Editing a minibinder against the cell wall protein PhiA

A phenylalanine on a β-strand is the most distinctive residue of this site on PhiA, a cell wall protein from fungi of the Hypocreomycetidae. Around it lie a glutamine, a loop bearing serines and a histidine, and a largely hydrophobic patch of strand residues. All structures and outcomes here are computed, so experiments might show different effects on binding.

Target sequence: MKFSGLLSLLPLAVAAPAPAATEAPQPDVFSIMSLRSASPIHFGQVSAALGNFFIHLAAPNATCEGDAAGPSAYFQLEDGALVLYSTDGPRQQAYVDRSGMGQGNFGYTTDPTNPPRNGEVTGWAINEAGNLVFDGSEGLLACPNSIDGAWSLWVSAGVTNPGGNEGCLGFSARTIGIDEPASCTYTS

Starting binder, 85 residues: MSSLEQIKEYREIRAEELGIEDPEDVYVVVVDLDSGSYDVFDITDGNAQQVLDGDEVTEEQARELEAAGIELLTDEEAFEILASQ

The phenylalanine is target F43, and at the start it is contacted by binder F41 on the second strand, A48 in a loop, and A78 and L82 on the third helix. On that same helix, binder D75 hydrogen bonds to target H42, F79 lies against target M33, R174 and I176, and A83 also meets I176. Binder L33 touches target A38, and binder N47 touches target Q45. Each trial edits the baseline, meaning the best design so far, and is compared with it.

Trial 1 is L33->F, on the binder's first strand, where the leucine rests against target A38. Predicted affinity is essentially unchanged, and the edit is not kept. The phenylalanine still meets A38 and also reaches target S37 and H42. There is apparently room for a ring, but covering more of this fairly polar loop seems to add little.

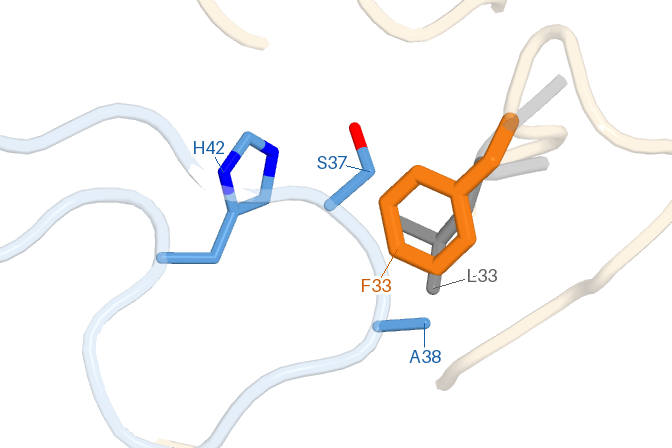
Binder L33->F is shown near target S37, A38 and H42, with the old side chain in gray, the new one in orange and target residues in blue. Throughout, dashed lines are the polar contacts of just the one model drawn; a bond that most other predictions lack is treated as absent in the text.

Trial 2 makes A48->P in a binder loop, replacing an alanine that contacts target F43. The edit is expected to hurt and is dropped. Proline touches both F43 and target Q45, and binder L82 picks up target M33, so the contacts alone do not explain the result. Proline restricts the backbone and has no amide hydrogen, either of which may be a poor fit so close to a target strand.

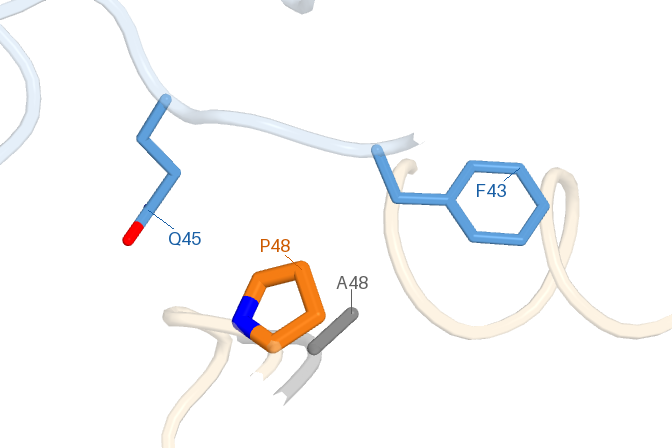
Binder A48->P is shown with target F43 and Q45.

Trial 3 combines N47->Q + F79->L. The binder's loop asparagine lies against target Q45, and its helix phenylalanine covers target M33, R174 and I176. No real change in affinity is predicted, so the baseline stays. Binder Q47 only grazes Q45, while L79 turns to target L35 and F43. Binder L82 now reaches M33, and binder Q85 takes over from A83 at I176. The helix may compensate by sharing the hydrophobic patch differently among its residues, although two opposing effects could also be cancelling.

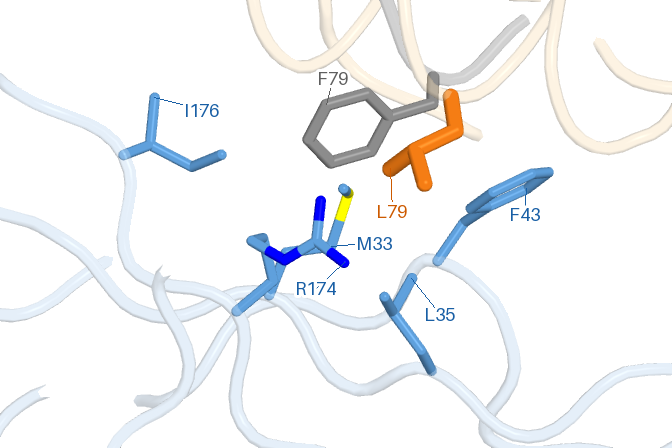
Binder F79->L is shown with target M33, L35, F43, R174 and I176.

In trial 4 the edits are E17->Q + A48->P. Binder E17, on the first helix, has no lasting contact with the target, whereas A48 sits against target F43. Predicted affinity falls, and neither edit is retained. Binder Q17 also stays clear of the target, and the contact changes repeat those of trial 2. The proline is the likely cause, with no sign that removing the charge at position 17 offsets it.

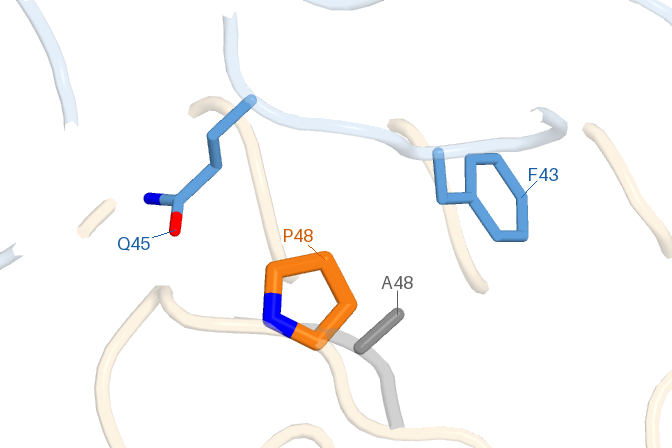
Binder A48->P, from the paired edit, is shown beside target F43 and Q45.

Trial 5 changes two binder phenylalanines with F41->I + F79->W. The first contacts target F43, and the second spans target M33, R174 and I176. The result is a large predicted loss, and the pair is discarded. The binder can no longer be placed with confidence, so no new contacts can be read. Isoleucine branches close to the backbone and may fit poorly against F43, or tryptophan may be too bulky for the patch. The trial cannot separate these possibilities.

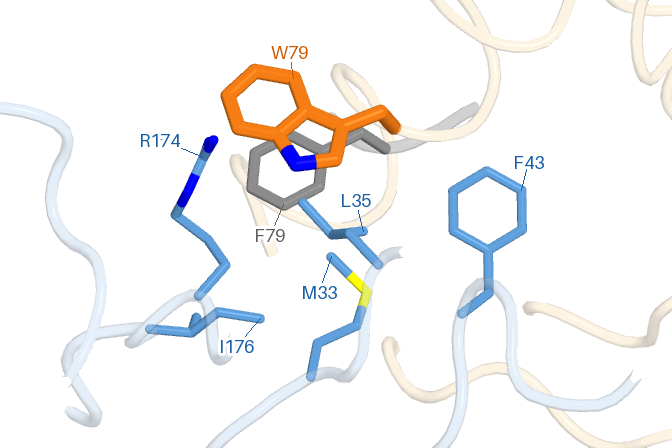
Binder F79->W is shown with target M33, L35, F43, R174 and I176.

Trial 6 applies L33->T + A48->I to the binder residues that touch target A38 and F43, respectively. Predicted affinity drops sharply, leaving the baseline in place. Binder T33 meets target S37 instead of A38, and I48 contacts target F43 and Q45. Binder V31 gains a contact with F43, L82 gains one with target M33, and S35 hydrogen bonds to S37, but binder N47 loses Q45. A bulky residue at 48 may push the loop away from the target, though the smaller, more polar threonine could also contribute.

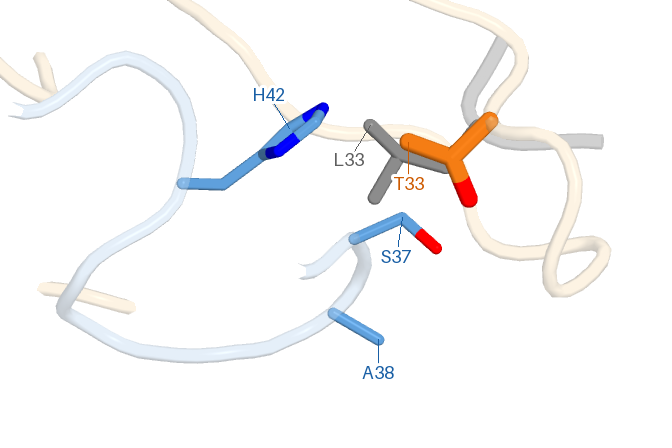
Binder L33->T is shown with target S37, A38 and H42.

Trial 7 tests F41->H + D75->F, replacing the binder ring that lies against target F43 and the carboxylate that hydrogen bonds to target H42. Together they are expected to hurt badly, and both are set aside. No reliable binding arrangement emerges. Histidine makes a hydrophobic contact more polar, and phenylalanine cannot reproduce the aspartate's hydrogen bond, so either edit could be responsible.

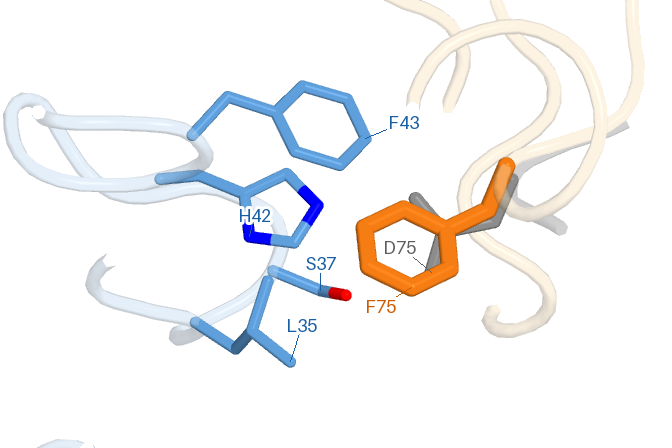
Binder D75->F is shown with target L35, S37, H42 and F43, with the variant superimposed on the earlier design's pose.

Trial 8 makes F41->S + D75->H, at the same binder partners of target F43 and H42. The predicted loss is large, and the starting design remains the baseline. The binder's placement is again uncertain. Serine offers almost no nonpolar surface to F43, and a histidine lacks the negative charge that probably suits H42. Because both positions change together, their separate importance is unresolved.

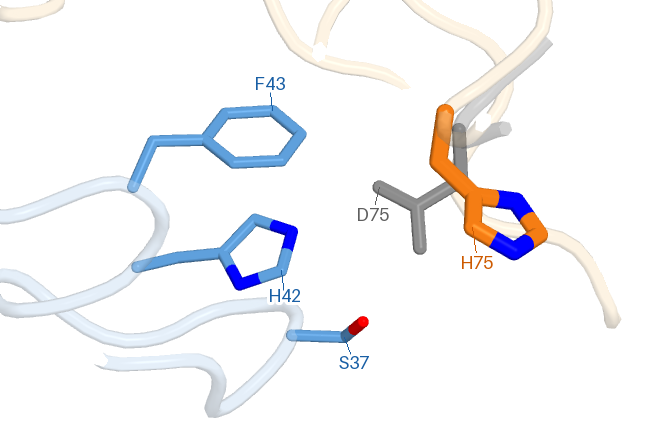
Binder D75->H is shown with target S37, H42 and F43, with the variant overlaid on the earlier design's pose.

Trial 9 is the single edit Q49->N, on the binder's third strand, where the glutamine makes no consistent target contact. Predicted affinity rises, and this design becomes the baseline. The binder shifts, and N49 hydrogen bonds to target Q45. Binder Q50 now meets target H56, F79 reaches target F43 and L82 reaches target M33, while A83 leaves target I176. Asparagine carries the same amide on a shorter, less flexible arm, which probably positions it better for pairing with Q45.

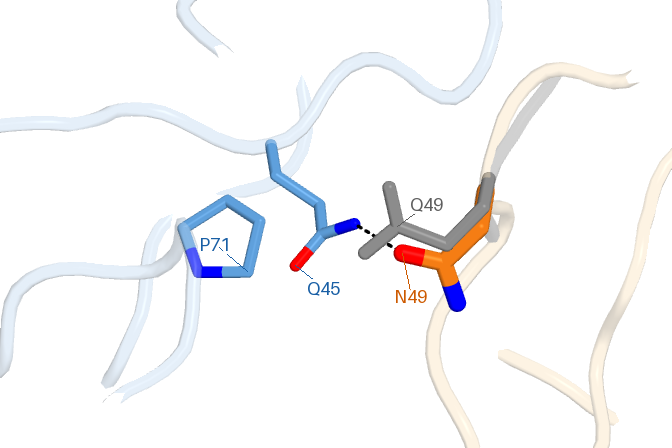
Binder Q49->N is shown with target Q45 and P71, with the old binder superimposed on the new pose.

Trial 10 introduces S35->E + D45->T at two binder loop positions, neither in regular contact with the target. Predicted affinity falls steeply, so the pair is not adopted. The new residues do not engage the target either. However, the bond from binder N49 to target Q45 disappears, as do the contacts of binder Q50 with target H56 and binder F79 with target F43, while A83 returns to target I176. The effect looks indirect. One possibility is that binder D45 helps shape the loop leading to N49, but neither edit is tested alone.

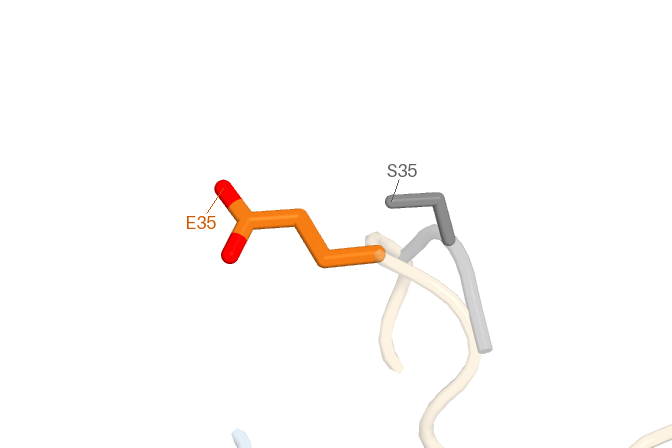
Binder S35->E is shown with the old binder overlaid on the new pose and no target residue near enough to draw.

Trial 11 pairs N47->Q + N49->D. Both binder asparagines engage target Q45, N47 by packing and N49 by a hydrogen bond. This is expected to hurt, and the baseline is unchanged. Binder Q47 touches Q45 and target P71, but D49 has no stable contact. The Q50 and F79 contacts gained in trial 9 are lost, while binder D75 bonds to target S37 and A83 regains target I176. Aspartate adds a charge and cannot donate a hydrogen bond as the amide can, which may undo the pairing with Q45. A contribution from Q47 cannot be excluded.

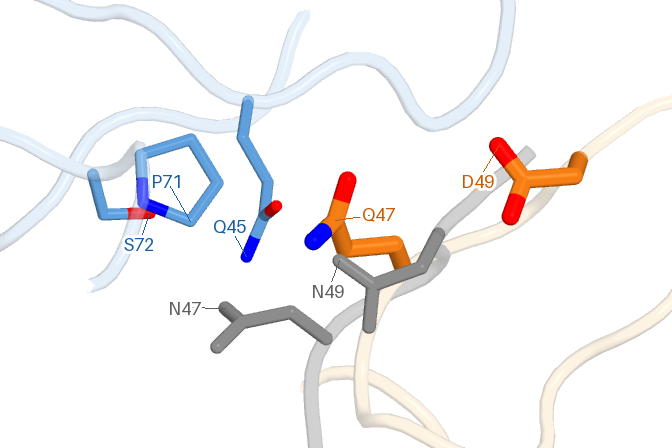
Binder N47->Q + N49->D is shown with target Q45, P71 and S72.

Trial 12 makes S35->E + A48->G. In the baseline, binder S35 has no persistent target contact, and A48 only brushes target F43 and Q45. There is a predicted gain, and both edits are carried forward. Binder E35 remains off the target, but the pose shifts and G48 forms a backbone-to-backbone hydrogen bond with F43. The backbone of binder G46 bonds to Q45, and binder N47 bonds to both the Q45 backbone and target H56. These replace the N49 hydrogen bond and the Q50 and F79 contacts from trial 9.

Glycine probably lets the loop lie close against the target strand, which would also fit the predicted losses with proline and isoleucine here. The contacts point to G48, although no variant isolates it. The presence of E35 in this design also suggests that binder T45 was the main problem in trial 10.

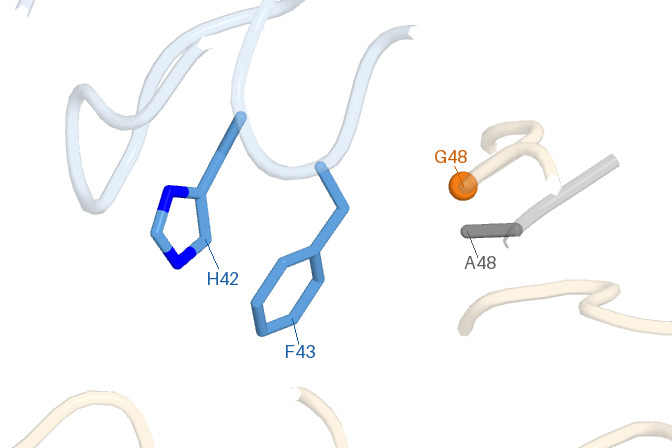
Binder A48->G is shown with target H42 and F43.

Trial 13 is F41->L, at the binder strand position that contacts target F43. Predicted affinity holds about level, and the baseline keeps its phenylalanine. Leucine preserves the F43 contact, and binder F79 joins it. Binder N47 gains a hydrogen bond to target Q45 and touches target H56 without bonding to it, while G46 loses its bond to Q45. In this design, a suitably shaped hydrophobic side chain appears to be enough at 41, with no need for a ring.

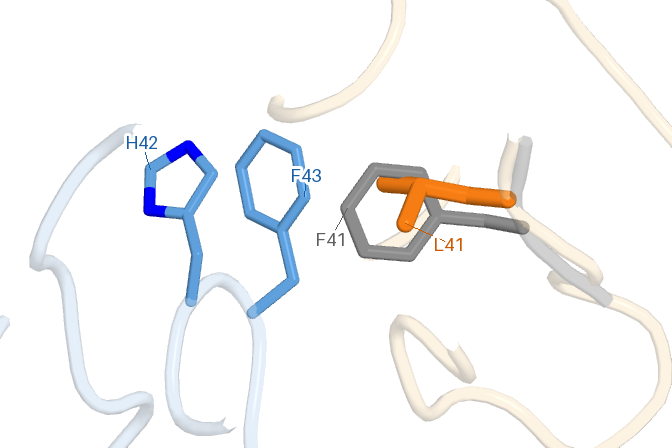
Binder F41->L is shown with target H42 and F43.

Trial 14 makes N47->L. This binder asparagine lies against target Q45 and hydrogen bonds to its backbone and to target H56. A large predicted loss follows, and the edit is rejected. Leucine has no sustained target contact, and the backbone bond between binder G48 and target F43 also disappears, although binder F79 gains a contact with target I176. Leucine is similar in size to asparagine but has no polar group, so the amide's hydrogen bonds probably anchor the loop as a whole.

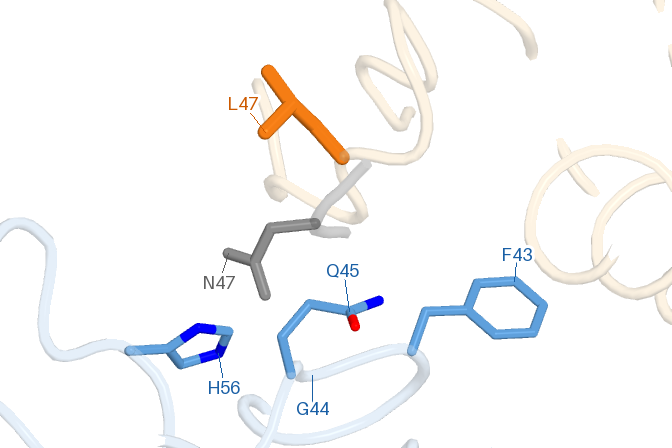
Binder N47->L is shown with target F43, G44, Q45 and H56.

Trial 15 combines D39->S + G54->P, on the binder's second strand and in a loop, respectively. Neither original residue has a steady target contact. The pair is expected to help and becomes the baseline. Binder S39 stays off the target, while P54 settles against target A38. Proline may supply a small nonpolar surface for the alanine and stiffen its own loop, but removing the charge at binder position 39 could matter too.

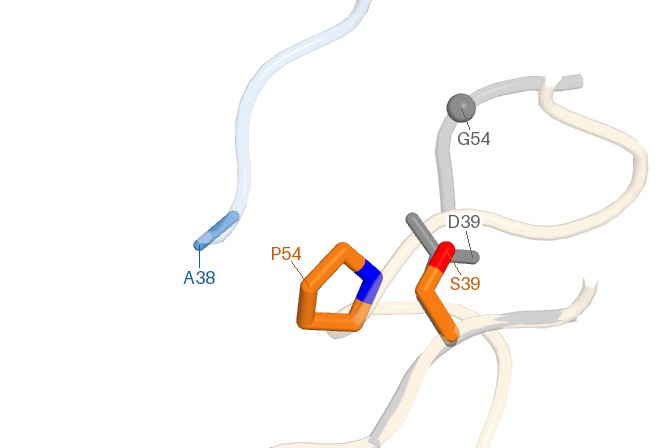
Binder G54->P + D39->S is shown with target A38, with the old binder superimposed on the new pose.

The best design overall is that of trial 15, carrying S35->E + D39->S + A48->G + Q49->N + G54->P. Its predicted affinity is far above that of the starting design, and its interface is modelled with confidence.

Final binder: MSSLEQIKEYREIRAEELGIEDPEDVYVVVVDLDEGSYSVFDITDGNGNQVLDPDEVTEEQARELEAAGIELLTDEEAFEILASQ

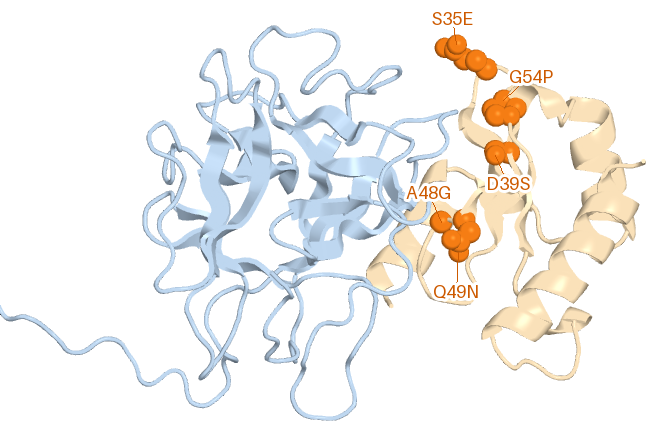
The final complex is shown with the target in pale blue, the binder in pale orange and the side chains that differ from the start as orange spheres.

Against PhiA, the predictions favor hydrophobic cover for target F43, supplied by binder F41, A78 and L82, with leucine an acceptable alternative at 41. Alongside it they favor a close-lying loop that hydrogen bonds to the target strand, with G48 meeting the F43 backbone, G46 meeting target Q45, and the N47 amide bridging Q45 and target H56. Asparagine is preferred to glutamine at binder position 49, although its own hydrogen bond does not persist. The favored design also keeps binder D75 paired with target H42, nonpolar F79 and A83 over the patch of target M33, L35, R174 and I176, and L33 and P54 against target A38.

The clearest edits to avoid in the binder, by these predictions, are proline at 48 and leucine at 47. Evidence from paired edits also argues against bulk at 48, polar residues at 41, replacing D75, isoleucine at 41 with tryptophan at 79, and threonine at 45 or aspartate at 49. Extra contacts alone bring no dependable predicted gain, and a close fit with well-placed hydrogen bonds appears to matter more.